Student: The target is a DUF2141 domain-containing protein from Sphingomonadales, possibly a single domain of it: MPAPPAGPAASAQAPGETITITVTDLRSAKGIVRACMTADEHSFPRCRGVAGAFGATAQAREGSVSFTFRHVRPGHYAIALLHDENNNGKADRALGMMPREGFGFSRDAKVRMGPPSFSDAALDLGGKDRELTIRMRYML

The starting binder is a nanobody: DVQLQASGGGSVQAGGSLRLSCVASQNLNRFFFEGWYRQVPGSQRERVALIQLDSIKYAGSVEGRFTISRDNAKNSIYLQMNNLKPEDSAVYYCRAYGGGDYWGQGTQVTVSS

Here is the predicted structure of the unmutated complex.
């Protein structure tokens, strides 16, 4: 009697992991919030055109908004958030000439001299479902 | 400190194209935003295009004709200007902000009808 074929190795996961990001401390309901979650340290904090990156937008709300990314494979990811209060895409003649946007980064990475490095913001995700809270911070 | 060097201005007939370049003395990822501004003598300087992380914004008068971009390997910010109009004639300045507010020296664009 031939032995039954060996069964397939147990799958590490069938659906993939779900990462929920709650963005807090939004100062206004104006505009949109953009989220970028990427494992590519050379593109961080940007996701546009990056293979494997997770990007999303949501309408801003006072207080908080949430993003859900599904099917996240285990990896080392950094998250960057932008609150774009002037979401019409047009440069204003507005006289301060400074953008009035907010930024947030995973691990609450510091923004004193500019966006943080990937290593300062990165954390391990995708090993199981996770919920993260990231504070929006405003330069102006 | 950070220095920005703008170039690529010149004279062109209406309908023509120009590409402006701005080279930073430091890596662009240290900035929260980069952009191009322009000024006509006697007027206030106006924002033309802005990159802020993954967000890109344009003045309404240039939308669809101008494209701002980055090449981080070259520490460079570009403004591709197509279908130029006489109203686009100005001195164009690049700007970067992060740990300070830095401006290029300007490059003249002149569009003749």
């Amino acid at each position: 009697m031939p032995a039954p074929p060996a069964g397939p190795a147990a799958s590490a996961q069938a659906p993939g992991e779900t990462i929920t990001i709650t963005v807090t401390d939004l100062r206004s309901a104006k505009g949109i919030v953009r989220a970028c979650m990427t494992a590519d340290e050379h593109s961080f904090p940007r996701c546009r055109g990056v293979a494997g990156a997770f990007g999303a937008t949501a309408q801003a709300r006072e207080g908080s908004v949430s993003f859900t990314f599904r099917h996240v494979r285990p990896g080392h990811y950094a998250i960057a958030l932008l609150h774009d209060e002037n979401n019409n895409g047009k440069a204003d003649r507005a006289l301060g000439m400074m953008p009035r946007e907010g930024f947030g980064f995973s691990r609450d990475a510091k923004v004193r001299m500019g966006p943080p490095s990937f290593s300062d913001a990165a954390l391990d995700l995708g090993g199981k479902d996770r919920e993260l809270t990231i504070r929006m911070r405003y330069m102006l | 400190d950070v220095q920005l060097q703008a170039s690529g201005g010149g004279s062109v007939q209406a309908g023509g194209s120009l590409r402006l370049s701005c080279v930073a003395s430091q890596n662009l990822n240290r900035f929260f935003f980069e952009g191009w501004y322009r000024q006509v003598p006697g007027s206030q300087r106006e924002r033309v295009a802005l990159i802020q992380l993954d967000s890109i914004k344009y003045a309404g008068s240039v939308e669809g004709r101008f494209t701002i971009s980055r090449d981080n390997a070259k520490n460079s910010i570009y403004l591709q200007m197509n279908n130029l109009k006489p109203e686009d004639s100005a001195v164009y300045y690049c700007r970067a902000y992060g740990g300070g507010d830095y401006w290029g020296q300007g490059t003249q664009v002149t569009v003749s009808s």

Where do they meet?

Tutor: Every structure and outcome here is computed, and none is measured. Numbering runs sequentially along each chain, without an antibody scheme. The binder's CDR1 and CDR2 loops meet a target loop around Arg46 and a hydrophobic surface that includes Pro99 and Phe103. CDR2 also reaches the target's acidic Asp84 and Glu101, while CDR3 and the framework lie against its Met97 and Met98. Each mutant is compared with the template, the best design so far.

Student: What does Arg30Glu do in CDR1?

Tutor: Binder Arg30 only grazes target Met113, Gly114 and Pro115. Predicted binding is essentially unchanged, so the template stays. Glutamate brushes the same residues, which suggests that charge matters little at this edge.

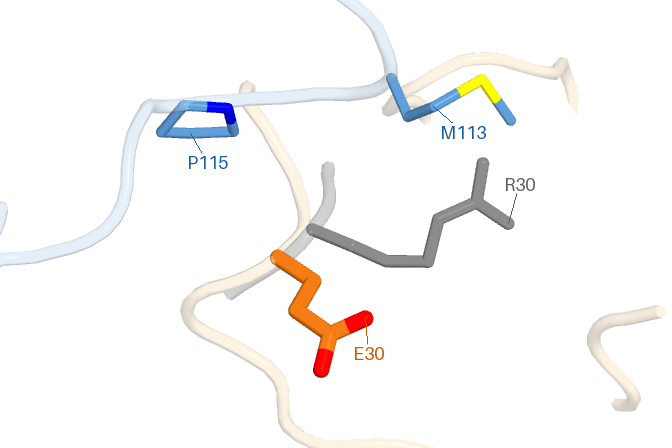
Arg30Glu is shown with the old side chain in gray, the new one in orange, and target Met113 and Pro115 in blue. In every panel, a dashed line is a polar contact in that particular model; the text goes by what most predictions agree on, which may be fewer bonds.

Student: And Leu53Ile in CDR2?

Tutor: Leu53 rests on target Pro45 and Phe103. The mutant scores level with the template and is not kept. Isoleucine preserves that packing, as a similar hydrophobic residue might, and its backbone hydrogen-bonds to target Arg46 without evident benefit.

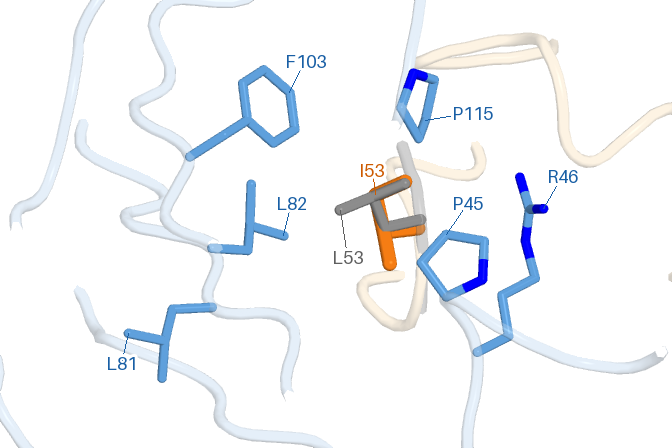
Leu53Ile is shown among target residues including Pro45, Arg46 and Phe103.

Student: What about Arg30Asn?

Tutor: The arginine has just its light contact with the target's Met113 to Pro115 stretch. The calculation has no real preference, and Arg30 stays. The shorter, neutral asparagine skims the same loop, consistent with a peripheral position.

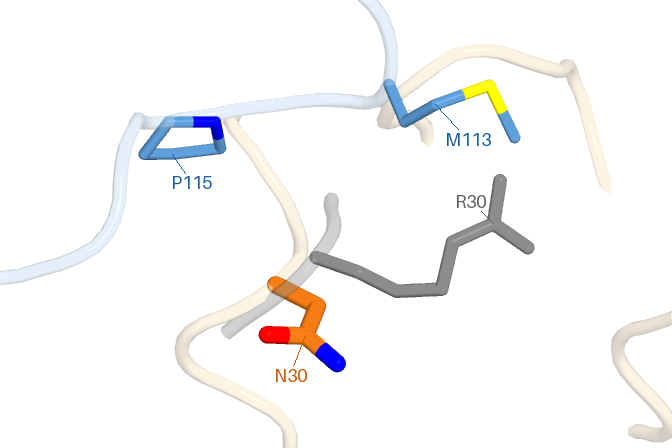
Arg30Asn appears beside target Met113 and Pro115.

Student: How does Phe32Gly fare?

Tutor: Phe32, in CDR1, nestles against target Phe103, Val111, Gly114, Pro115 and Met139. Predicted binding is reduced. The mutant cannot be placed reliably, so its contacts are unknown, but removing the ring probably leaves that hydrophobic patch unfilled and may loosen the binder's loop.

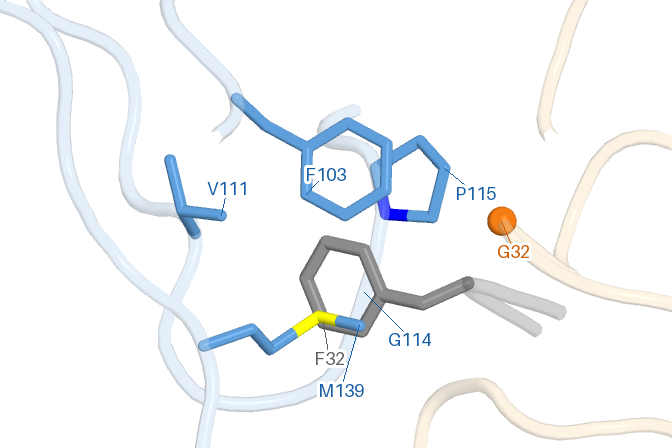
Phe32Gly is shown with target Phe103, Val111, Gly114, Pro115 and Met139.

Student: What happens with Glu34Ala?

Tutor: Glu34, also in CDR1, forms a salt bridge with target Arg46. The swap is expected to hurt, and the resulting pose is uncertain. Binder Arg70 lies close to that same arginine, so the acid may both hold the target and offset repulsion between the positive charges. Alanine can do neither.

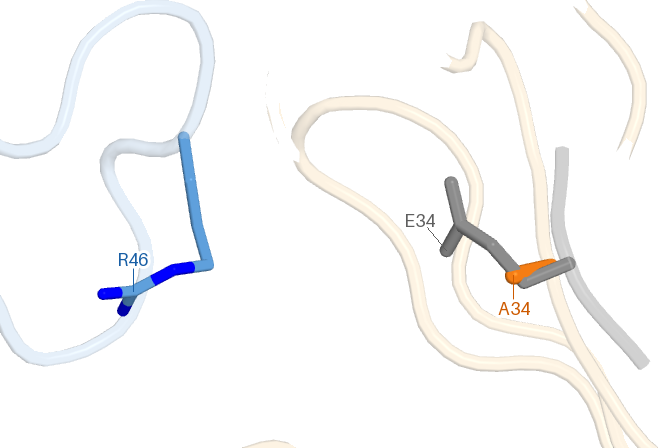
Glu34Ala appears next to target Arg46.

Student: And Tyr97Lys, in CDR3?

Tutor: Tyr97 lies against target Met98. This mutant scores far below the template, with no dependable model of the complex. An aromatic ring offers methionine a broad surface, which a flexible, charged lysine probably cannot replace.

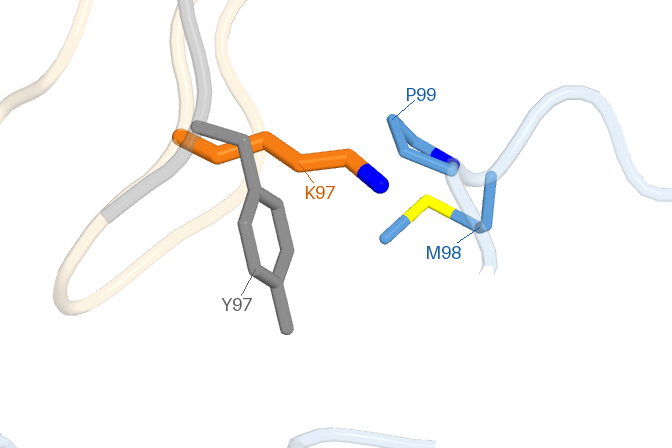
Tyr97Lys is laid onto the earlier design's pose, near target Met98 and Pro99.

Student: What does Ser55Val do?

Tutor: Ser55, in CDR2, hydrogen-bonds to target Asp84. The modelled interface improves, and this mutant becomes the template. Valine gives up that bond and packs against Arg34 and Leu82 on the target's strands. Covering nonpolar surface is likely worth more here than a hydrogen bond that water could also supply.

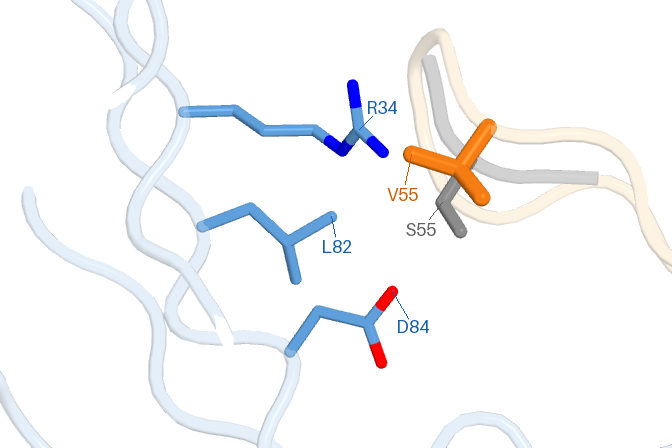
Ser55Val is shown with target Arg34, Leu82 and Asp84.

Student: With Val55 in place, what does Leu53Ile do?

Tutor: In this template, Leu53 touches target Pro45, Arg46 and Phe103, and its backbone hydrogen-bonds to Arg46. The swap is disfavored by the calculation, so leucine stays. Isoleucine retains all of this except the packing against Arg46. Elsewhere, binder Phe31 loses its backbone bond to target Arg46, and binder Lys57 loses contact with target Asn87. Binder Arg47 gains contact with target Ala91, while binder Tyr58 and Gly99 gain backbone bonds to target Gly89 and Met113, respectively.

Isoleucine branches closer to the backbone, which may be harder to accommodate with valine nearby. A swap that is neutral in one template need not be neutral in another.

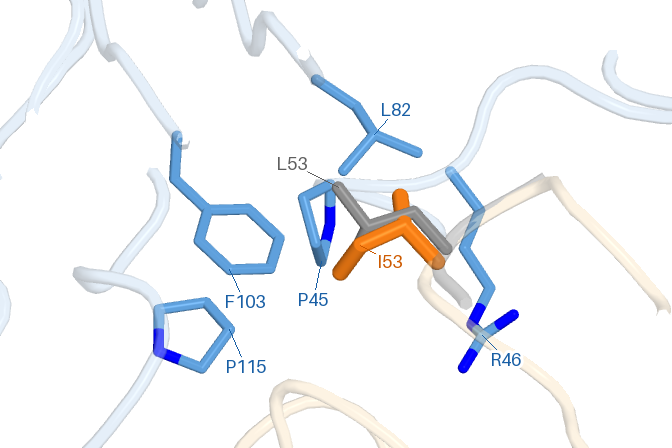
Leu53Ile is shown with target Pro45, Arg46, Leu82, Phe103 and Pro115.

Student: What about Leu28Arg in CDR1?

Tutor: Leu28 makes only glancing contact with target Arg46. Predicted binding is greatly reduced, and no trustworthy pose emerges. So slight a contact does not explain the loss. Added positive charge near that arginine, or a change in CDR1's shape, might be responsible.

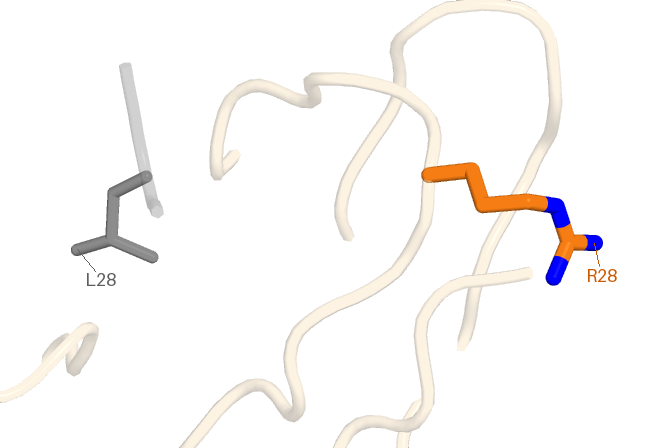
Leu28Arg is laid onto the earlier design's pose, with no target residue close enough to draw.

Student: And its neighbor, Asn29Val?

Tutor: Asn29 hydrogen-bonds to the backbone of target His42 and Phe44, bonds to Arg46 too, and leans on Pro45. The calculation strongly disfavors the swap and leaves the binder's placement unresolved. Valine is similar in size, but its side chain cannot form hydrogen bonds, which is the likely problem.

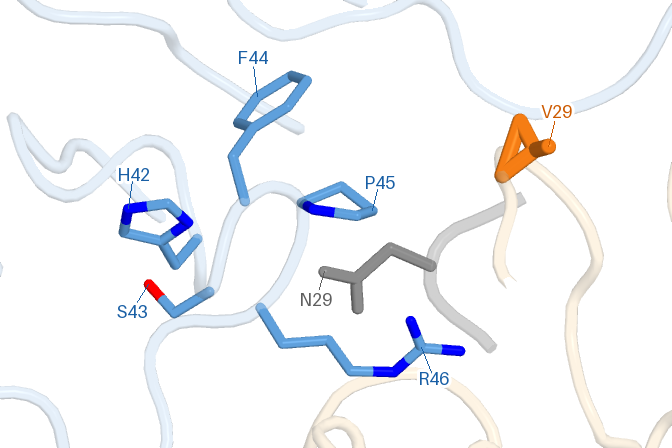
Asn29Val is overlaid on the earlier design's pose beside target His42 through Arg46.

Student: How does Asn29Gly compare?

Tutor: It removes the same amide from the target's His42 to Arg46 loop. This mutant also scores far below the template and has no reliable pose. Glycine adds no bulk, so the two swaps together point to the loss of asparagine's polar contacts more than to crowding.

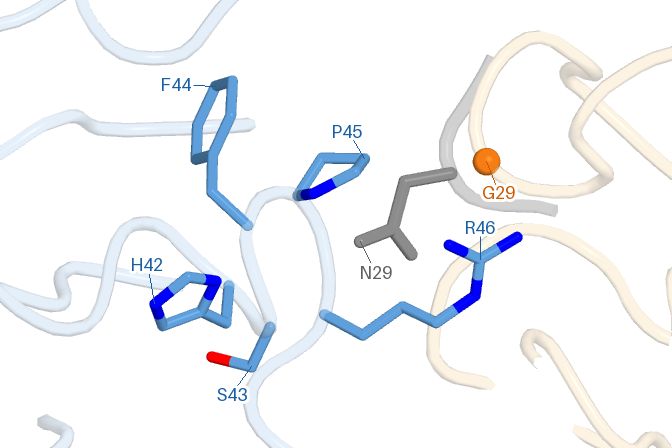
Asn29Gly is shown with target His42, Ser43, Phe44, Pro45 and Arg46.

Student: What happens with Asp54Gln in CDR2?

Tutor: Asp54 sits against target Arg46, Cys47 and Arg48, hydrogen-bonding to the backbone of Cys47 and Arg48. The modelled interface deteriorates. Glutamine merely brushes target Cys36, Pro45, Ala80 and Leu82, and binder Lys57 loses both its contact with target Asn87 and its salt bridge to target Glu101. A short acid seems to fit this arginine-rich loop better than a longer, neutral amide.

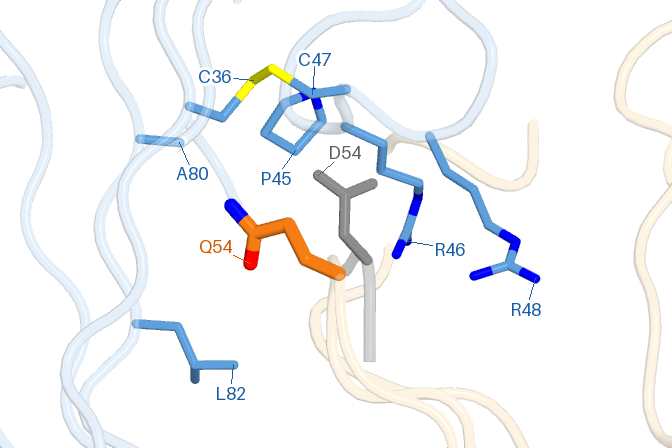
Asp54Gln appears among target residues including Cys36, Arg46, Cys47, Arg48 and Leu82.

Student: And Gln52Asp?

Tutor: Gln52, in CDR2, touches target Glu101 and hydrogen-bonds to it. The swap is expected to hurt badly. The complex is too uncertain to read contacts from, but aspartate would put a negative charge near that glutamate, so repulsion is plausible.

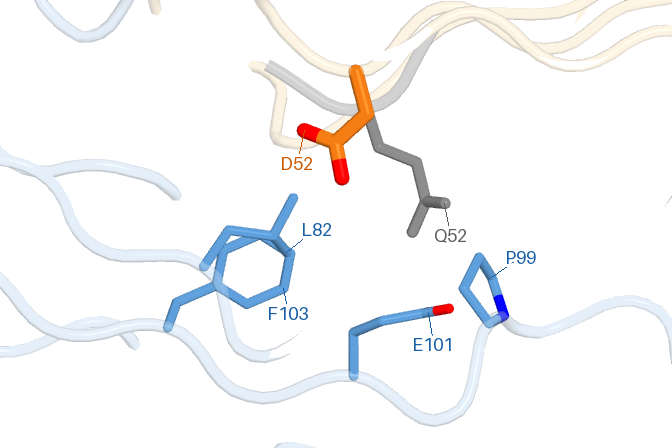
Gln52Asp is laid onto the earlier design's pose with target Leu82, Pro99, Glu101 and Phe103.

Student: What does Arg30Lys do?

Tutor: Arg30 still skims target Met113, Gly114 and Pro115. The mutant scores above the template and replaces it, carrying Lys30 along with Val55. Lysine lightly touches only target Gly114 and Pro115, and binder Lys57 loses its contact with target Asn87. These contacts do not explain the gain, and charge is no clear guide, since glutamate and asparagine make little difference in the starting design.

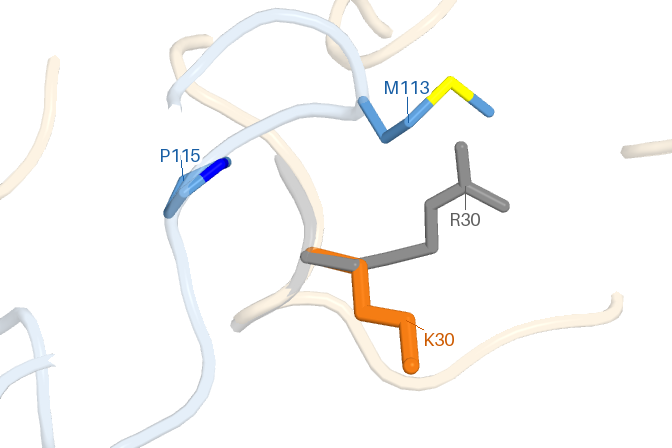
Arg30Lys is shown beside target Met113 and Pro115.

Student: How about Gln52Ile?

Tutor: Gln52 still rests on target Glu101 and hydrogen-bonds to it. Predicted binding is improved, and the swap joins the template. Isoleucine loses the bond but packs against target Pro99, Glu101 and Phe103. The spot appears to reward nonpolar packing, which also fits aspartate's poor showing.

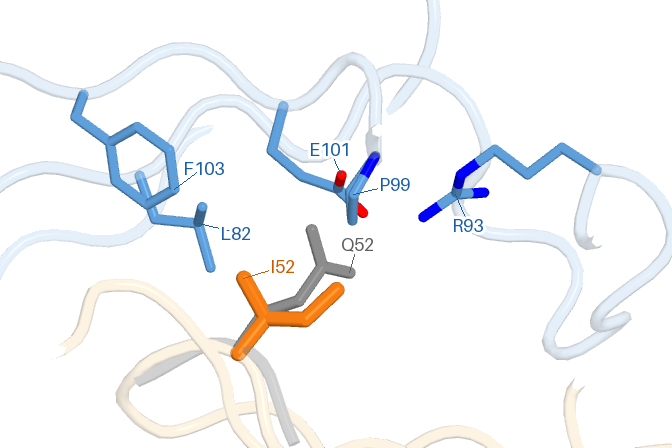
Gln52Ile is shown with target Leu82, Arg93, Pro99, Glu101 and Phe103.

Student: Which design is best overall?

Tutor: Arg30Lys + Gln52Ile + Ser55Val scores far above the start and has a confidently predicted interface. Its sequence is: DVQLQASGGGSVQAGGSLRLSCVASQNLNKFFFEGWYRQVPGSQRERVALIILDVIKYAGSVEGRFTISRDNAKNSIYLQMNNLKPEDSAVYYCRAYGGGDYWGQGTQVTVSS

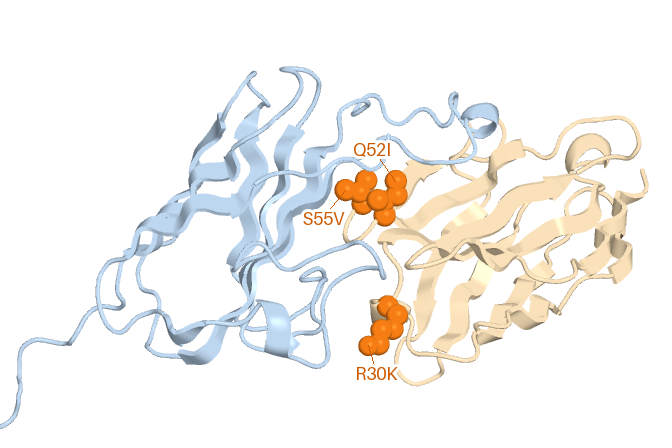
The final complex shows the target in pale blue and the binder in pale orange, with the side chains changed by Arg30Lys + Gln52Ile + Ser55Val as orange spheres.

Student: So what does this target want from a binder?

Tutor: The predictions favor specific polar partners for the target's His42 to Arg48 loop: the binder's Asn29 amide and short Asp54 acid for its backbone, and Glu34 for a salt bridge to its Arg46.

Beside these, they favor hydrophobic side chains. The binder's aromatic Phe32 covers the patch around target Phe103, and its Tyr97 covers target Met98. Its aliphatic Ile52, Leu53 and Val55 together meet target Pro45, Leu82, Pro99 and Phe103. Binder position 30 is tolerant, with lysine preferred for unclear reasons.

They argue against stripping the binder's rings at 32 and 97, placing an acid at 52 or arginine at 28, and combining Ile53 with Val55. Trading a hydrogen bond for packing is expected to help at 52 and 55, but the side chains that bond to the target's Arg46 loop are best kept.